The site on 6-phosphogluconate dehydrogenase (gndA, NAD+-dependent and decarboxylating) from Haloferax volcanii poses a mixed chemical problem. Hydrophobic side chains lie among acidic residues and glycine-rich loops, so a binder must cover nonpolar surface while satisfying the polar groups it buries. The binder here is a 127-residue nanobody.

Target sequence: MQLGVIGLGRMGRIVVDRVLDAGHEVVAFDLSAEAVAAAADAGAEPADSVADLVDRLGDDKRIWLMVPAGDAVDATLDDLDPHLDGDDVVVDGGNSHFEESVRRAEACSAAYLDCGTSGGPAGAELGFSLMVGGPQWAYDELTPVFDAVATGPDGHGHMGDSGSGHYVKMVHNGVEYALMQAYGEGFELLAEGRYDLDLESVAKTWNNGAVIRSWLLELCEEAFREEGSDLGDVDDHVAGGSTGTWTVQEALEQEVPVPLIYQSLAERFGSRADDRFSRRLANRLRYGFGRHEVARKDD

Starting nanobody: QVQLVETGGGLVQPGGSLRLSCTASGFTFSKYAMNWVRQAPGKGLEWLSLISWSGGSTYYADSVKGRFTISRDNAKNTLYLQMNSLQPDDTAVYFCARTTYKENPEQGYSRYSFDYWGQGTQVTVSS

Here is the predicted structure of the unmutated complex.
Amino acid sequence: MQLGVIGLGRMGRIVVDRVLDAGHEVVAFDLSAEAVAAAADAGAEPADSVADLVDRLGDDKRIWLMVPAGDAVDATLDDLDPHLDGDDVVVDGGNSHFEESVRRAEACSAAYLDCGTSGGPAGAELGFSLMVGGPQWAYDELTPVFDAVATGPDGHGHMGDSGSGHYVKMVHNGVEYALMQAYGEGFELLAEGRYDLDLESVAKTWNNGAVIRSWLLELCEEAFREEGSDLGDVDDHVAGGSTGTWTVQEALEQEVPVPLIYQSLAERFGSRADDRFSRRLANRLRYGFGRHEVARKDD
Amino acid sequence: QVQLVETGGGLVQPGGSLRLSCTASGFTFSKYAMNWVRQAPGKGLEWLSLISWSGGSTYYADSVKGRFTISRDNAKNTLYLQMNSLQPDDTAVYFCARTTYKENPEQGYSRYSFDYWGQGTQVTVSS
Repeated sequence: MQLGVIGLGRMGRIVVDRVLDAGHEVVAFDLSAEAVAAAADAGAEPADSVADLVDRLGDDKRIWLMVPAGDAVDATLDDLDPHLDGDDVVVDGGNSHFEESVRRAEACSAAYLDCGTSGGPAGAELGFSLMVGGPQWAYDELTPVFDAVATGPDGHGHMGDSGSGHYVKMVHNGVEYALMQAYGEGFELLAEGRYDLDLESVAKTWNNGAVIRSWLLELCEEAFREEGSDLGDVDDHVAGGSTGTWTVQEALEQEVPVPLIYQSLAERFGSRADDRFSRRLANRLRYGFGRHEVARKDD
Repeated sequence: QVQLVETGGGLVQPGGSLRLSCTASGFTFSKYAMNWVRQAPGKGLEWLSLISWSGGSTYYADSVKGRFTISRDNAKNTLYLQMNSLQPDDTAVYFCARTTYKENPEQGYSRYSFDYWGQGTQVTVSS
């Protein structure tokens, strides 16, 4: 089939390359002329604008968006919408908040699929896990494309109504935060505990038959192999947190307890602070309550 | 070396019009999306408009939509901003900026940023 792809960053190029490798045709556009030229070298038909991309697609347009979340998605849809009708399909493969995806689905002249994409840059070789929300018929029409982009036929699924794809992806990332924290705490105990352990060997052993095996654990093994069991000079500042924050906000809204996800997010926030007001107050309260000597800054 | 030079600023009465130009040198202008950004006195930077490398796609902030028009002439390596219906709160230094491409570090998704800026041209809207 013929697919338009808008947004040719690393993830968008993976989509292009995998769809081309499956024998489909791609019309590609990006704000970077170099990104367009690289996609063309790989076999895509280059377009010089959104309007040009649409003109090169036939009737019943199928368009995959891999643009930054936020205003870029809305701007791209505004460009597309005069050329779209109800027989066309737009896939948002970005990492938008699910409520924005619902709004866009309601406003879009085409059928709108929100596609949560998991696997990162490794998706080039392995394919992605795709969590798709929106109209069933549009999902079914795009199955040949999802087969190409996903790990395999089981690597994609229709989650439910509009927004459900980005919603499930959001929750997946919340779970990921909790798992990363749990592995981190376990290995820290092993590293600082009573035995002198080779943590690469521990991670390898766990990942070959233990019930906690995972891709994340494979990455732990790689990290210890490359950095050593002490993690070398790897910093303890943990960035990010947007999708984990969204997960906790949604859990509060729905009154569903997610204490492990919540605690893992708090640990990320704590990793970014050196001088905690709460600890300074607690330290001062020891003097006020028990007359302990208080450590003072700069003295 | 990359240079962006804005011209066409000046004093204009409310309701008036100005056309800004940005001349580019030191790089292949026709390969880059370009932006207009402004900074009002004592304020932060405000993004106004973007145009794709070919000129075929244009985007506007809500604050200027319908009043400002971005365009480019790739043969002359020049970016333009036509500003109509100017108001006193449009008073600012106006910059052109070149779009650059950066990976989103968390998910590998693209994001756009600005790597080179002009020196700016002053626009003053005063009755």

All structures and binding outcomes are computed, not measured in an assay. Numbering runs sequentially along each chain, without an antibody scheme. Every substitution is in the binder, and each variant is compared with its parent, the best design so far.

## Variant 1

How does R111T, in CDR3, change affinity for the target?

Result: It is predicted to raise it, and R111T is carried forward. The arginine rests against target P68, which threonine only grazes, and binder E106 loses a hydrogen bond to the backbone of target G241. These losses do not explain the gain, though a short, neutral side chain may be easier to accommodate here.

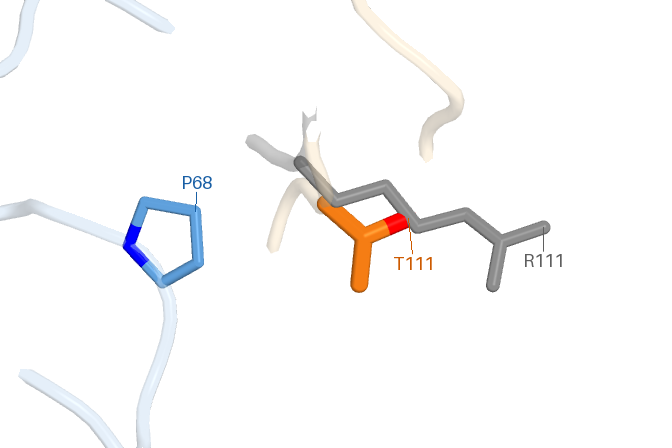
R111T beside target P68, with the old side chain gray, the new one orange and target residues blue. These views use one predicted model apiece and draw its polar contacts as dashes; the text goes by what most predictions agree on, which may be fewer bonds.

## Variant 2

How does Y112T, in CDR3, perform against the parent?

Result: It is predicted to underperform, so Y112 stays. The tyrosine covers target L31 and P68, whereas threonine hardly reaches P68. Binder A33 also loses target L31, and binder Y101 loses its contacts with target G9 and D30. The ring likely both covers nonpolar surface and supports its neighbours.

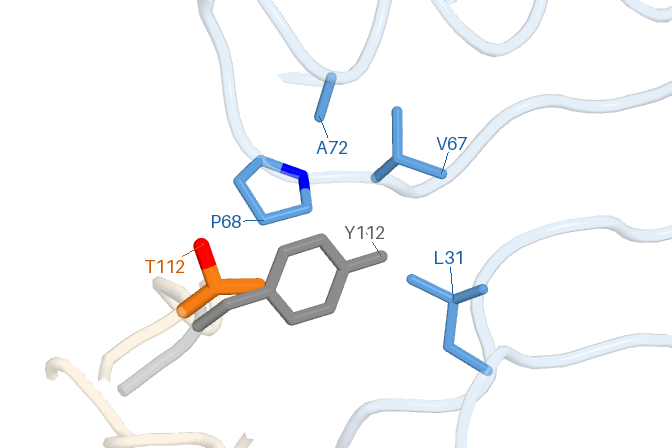
Y112T with target L31, V67, P68 and A72.

## Variant 3

Say we put Q107T into CDR3: gain, loss, or no real change in binding?

Result: A predicted gain, and Q107T is kept. Both side chains only brush target M11, G120 and P121. Binder Y109, however, moves its hydrogen bond from the backbone of target T117 to that of G93, suggesting that threonine helps indirectly by shaping the loop.

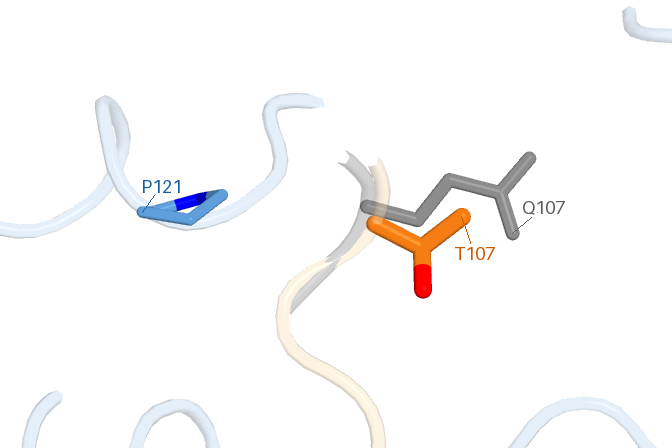
Q107T near target P121.

## Variant 4

Up, down, or flat: binding after L50R in CDR2, with E106W and Y116S in CDR3?

Result: Slightly down in the prediction, so the parent stands. Binder R50 retains leucine's contact with target L31, and position 116 makes no lasting contact either way. Where glutamate skims target P121, binder W106 hydrogen-bonds to target E176 and lies against M180, L216 and L219. Binder Y59 gains target L31 but loses its hydrogen bond to D79, while binder K65 forms a salt bridge with target D78. Added contacts need not improve a design.

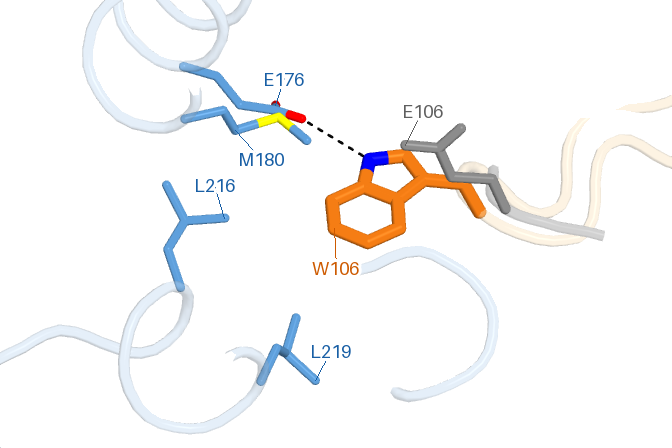
E106W with target E176, M180, L216 and L219.

## Variant 5

Should L50A with Y109W, in CDR3, be considered a downgrade?

Result: Yes, a predicted downgrade, and neither is kept. Alanine is too short to hold target L31. Binder W109 keeps target M11 and G94 and exchanges N95 for M66 and T117, but lacks tyrosine's hydrogen bond to the G93 backbone. Either substitution could be responsible.

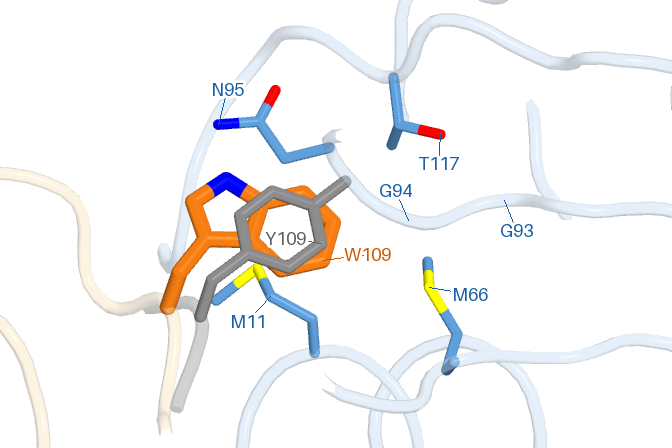
Y109W among target M11, M66, G93, G94, N95 and T117.

## Variant 6

How do L50R, T111Y and Y116S together change affinity?

Result: They are predicted to lower it, and the parent remains. Binder R50 now has only a glancing contact with target L31. Binder Y111 engages target P68 no better than threonine, and position 116 stays off the interface. Replacing leucine with a charge beside a hydrophobic residue is a plausible cost, but it is not isolated.

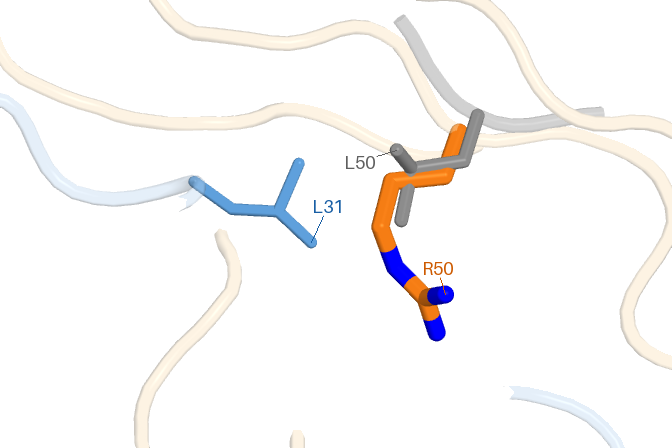
L50R beside target L31.

## Variant 7

How does A33Y in CDR1, with E103Y in CDR3, compare with the parent?

Result: It is predicted to underperform by a wide margin, and both are dropped. In the parent, binder A33 sits against target L31 and binder E103 forms a salt bridge with target R10. The variant cannot be placed reliably, so its contacts are unknown. Crowding by the new ring at binder position 33, loss of the charge pair, or both could account for this.

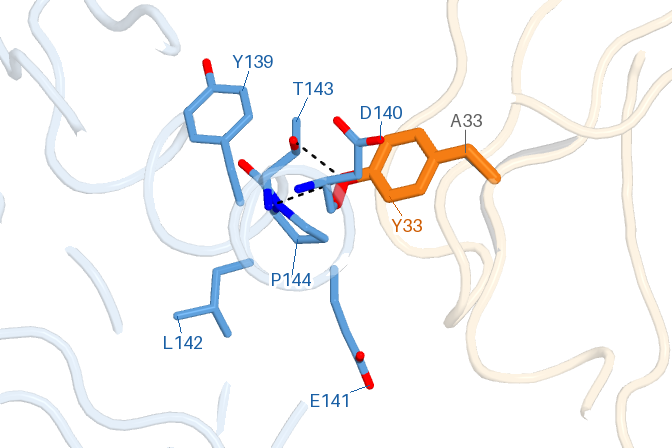
A33Y, with the parent overlaid on the variant's pose and target Y139 through P144 drawn.

## Variant 8

Say we build S110I, S113T and Y116S into CDR3: gain, loss, or no real change?

Result: A computed gain, and all three go forward. Serine at binder position 110 scarcely meets target P68, whereas isoleucine fits against both G9 and P68. Binder Y101 also gains contact with target S32. Binder positions 113 and 116 have no consistent contacts before or after, making isoleucine's nonpolar bulk a plausible but unproven explanation.

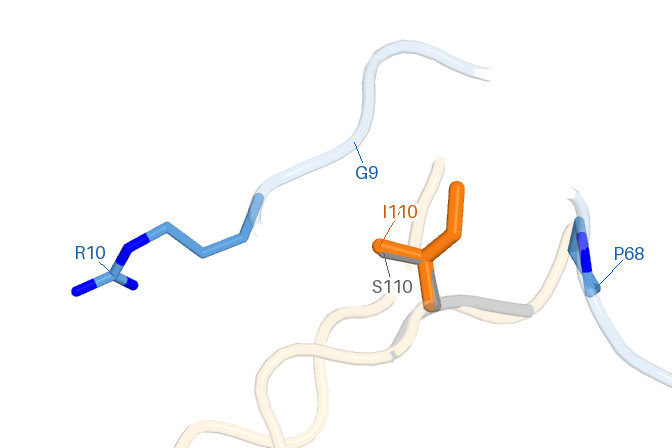
S110I with target G9, R10 and P68.

## Variant 9

Up, down, or flat: binding after Y101F and T111I in CDR3?

Result: Sharply down, as modelled, so neither is kept. Lacking the hydroxyl, binder F101 still touches target S32 but loses hydrogen bonds to D30 and the S32 backbone. Binder I111, like threonine, only grazes target P68. Binder K31 loses its backbone hydrogen bond with target A33, and binder Y112 leaves target A72, although binder E106 gains a salt bridge with target R268. The interface appears to shift, and neither substitution can be blamed alone.

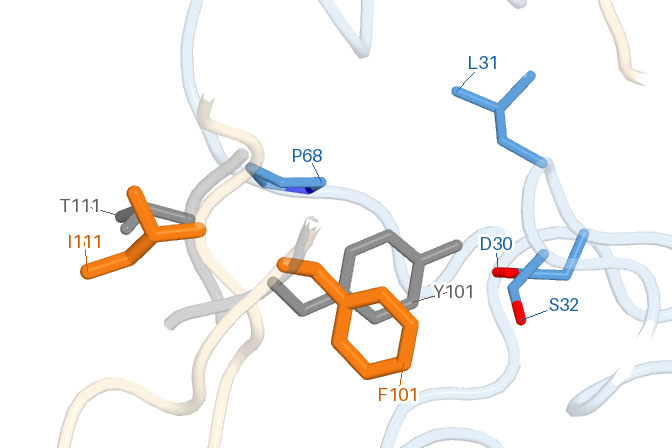
Y101F and T111I with target D30, L31, S32 and P68.

## Variant 10

Is Y59W in CDR2, with S116Y, a downgrade from the parent?

Result: No, a slight predicted upgrade, and both are carried forward. Tryptophan preserves tyrosine's packing against target A75 and D79 and its hydrogen bond to D79, adding contact with L31 and a hydrogen bond to the A75 backbone. Binder S57 loses its bond to target D79, and binder position 116 remains uninvolved. The larger ring may help, but its effect is not separated here.

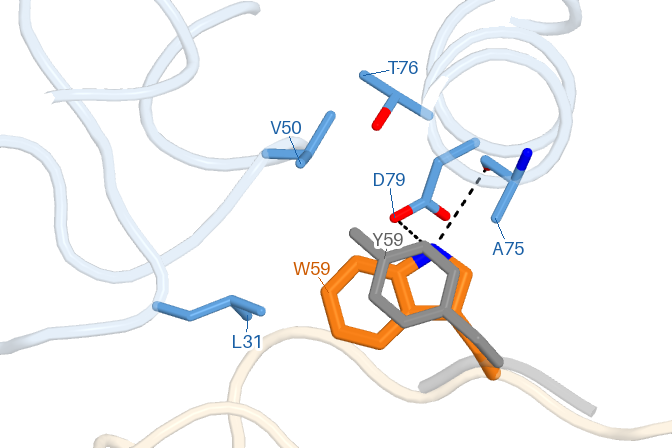
Y59W with target L31, V50, A75, T76 and D79.

## Variant 11

How do I110V and Y116V change affinity?

Result: They are predicted to leave it about the same, so the parent stays. Binder V110 still meets target P68, suggesting that a smaller branched side chain suffices, and position 116 again finds no stable partner. Binder Y101 gains target G9, while binder L50 loses target L31.

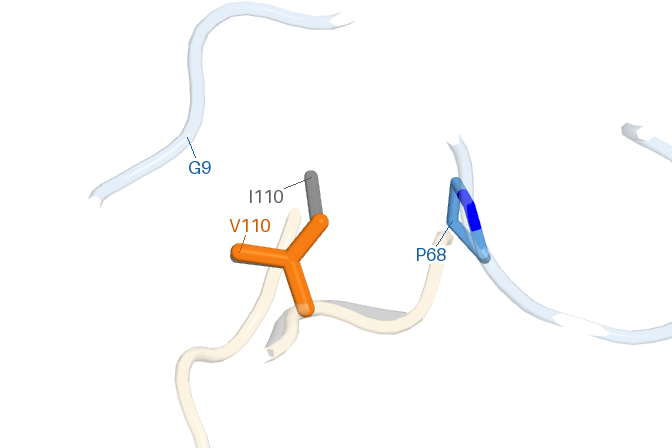
I110V beside target G9 and P68.

## Variant 12

How does W59Y alone perform against the parent?

Result: It is expected to roughly match it, and W59 stays. Tyrosine gives up target L31 and the A75 backbone bond but keeps the other contacts with A75 and D79. Binder S57 regains its bond to target D79, perhaps compensating, while binder Y109 loses target M66. Either ring seems to serve.

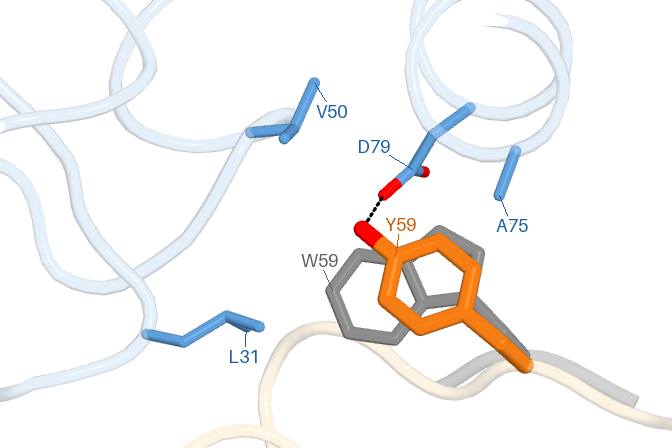
W59Y with target L31, V50, A75 and D79.

## Variant 13

Say we combine Y101F, I110R and Y116V: gain, loss, or no real change?

Result: No real change is predicted, and none is adopted. Binder R110 trades target P68 for G9 and a salt bridge with D30, while position 116 stays clear. Binder L50 and Y112 lose target L31 and A72, respectively. In this parent, Y101 only skims the target around D30, which may be why phenylalanine's lack of steady contact is tolerated.

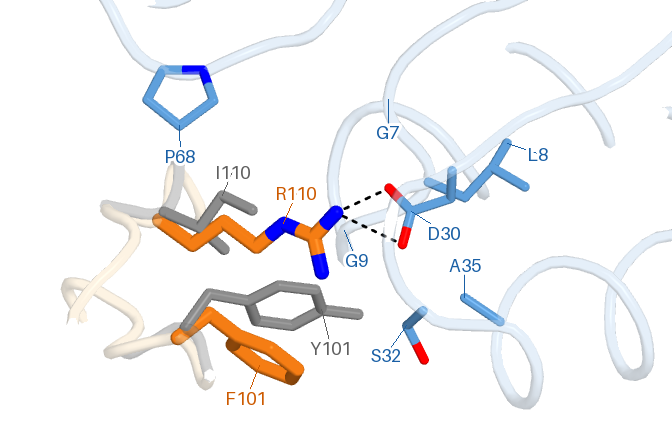
I110R and Y101F near target G9, D30, S32 and P68.

## Variant 14

Up, down, or flat: binding after Y109W and I110R?

Result: Flat in the prediction, so the parent is retained. Binder W109 keeps target M11, M66, G94 and N95 without the G93 hydrogen bond, and binder R110 again swaps target P68 for G9 and D30. Binder S57, P105 and Y112 gain hydrogen bonds, and binder E106 no longer lies near the like charge of target E176. Against this, binder K31 loses its backbone bond and binder W53 loses target S32. The changes may cancel.

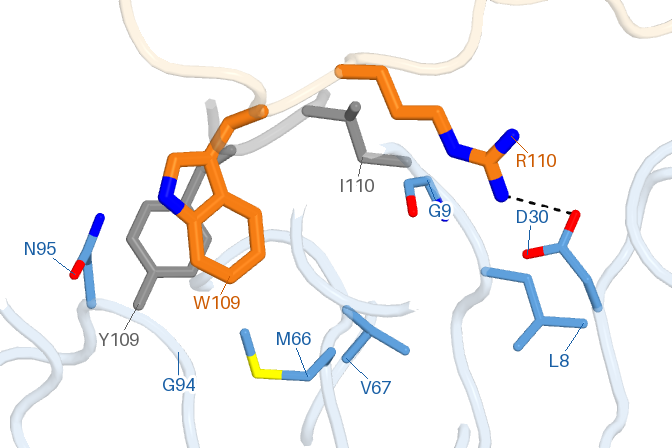
Y109W and I110R among target G9, D30, M66, G94 and N95.

## Variant 15

Should W59Y, with T99L and Y101F in CDR3, count as a downgrade?

Result: No, essentially a lateral move as computed, and the parent stands. Binder Y59 releases target L31, but binder L99 reaches it where threonine does not, and binder F101 settles against target L31 and S32. Binder S57 and K65 gain polar contacts with target D79 and D78, while binder K31 loses its backbone bond and binder E103 its packing against target R10. The rearrangement brings no clear benefit.

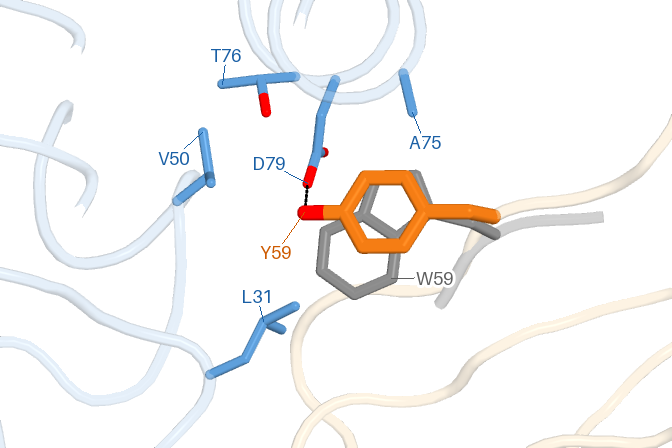
W59Y beside target L31, V50, A75, T76 and D79.

## What the predictions favor

The best design comes from variant 10. It carries Y59W, Q107T, S110I, R111T and S113T, and is predicted to bind far better than the starting nanobody, with a confidently modelled interface.

Final sequence: QVQLVETGGGLVQPGGSLRLSCTASGFTFSKYAMNWVRQAPGKGLEWLSLISWSGGSTWYADSVKGRFTISRDNAKNTLYLQMNSLQPDDTAVYFCARTTYKENPETGYITYTFDYWGQGTQVTVSS

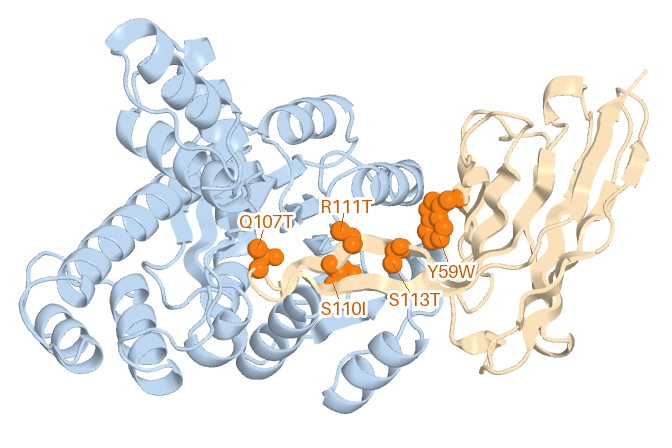
The final complex, with the target pale blue, the binder pale orange and side chains that differ from the start as orange spheres.

The predictions favor surrounding target L31 with nonpolar surface from binder A33, L50, W53 and Y112, with tyrosine or tryptophan at binder position 59 against target A75 and D79. Binder K31, W53, S54 and S57, never varied, hydrogen-bond to the target backbone.

In CDR3, the favored design has glutamate at 103 facing target R10, a ring at 109 beside target M11 and M66, and threonines at 107 and 111, each beneficial as a single substitution. Binder position 110 accepts a branched hydrophobic residue against target P68 or, in the combinations tried, arginine paired with target D30.

The predictions argue against shrinking binder Y112 to threonine. Less certainly, because the substitutions come in groups, they disfavor replacing binder L50, enlarging T111, and combining A33Y with E103Y.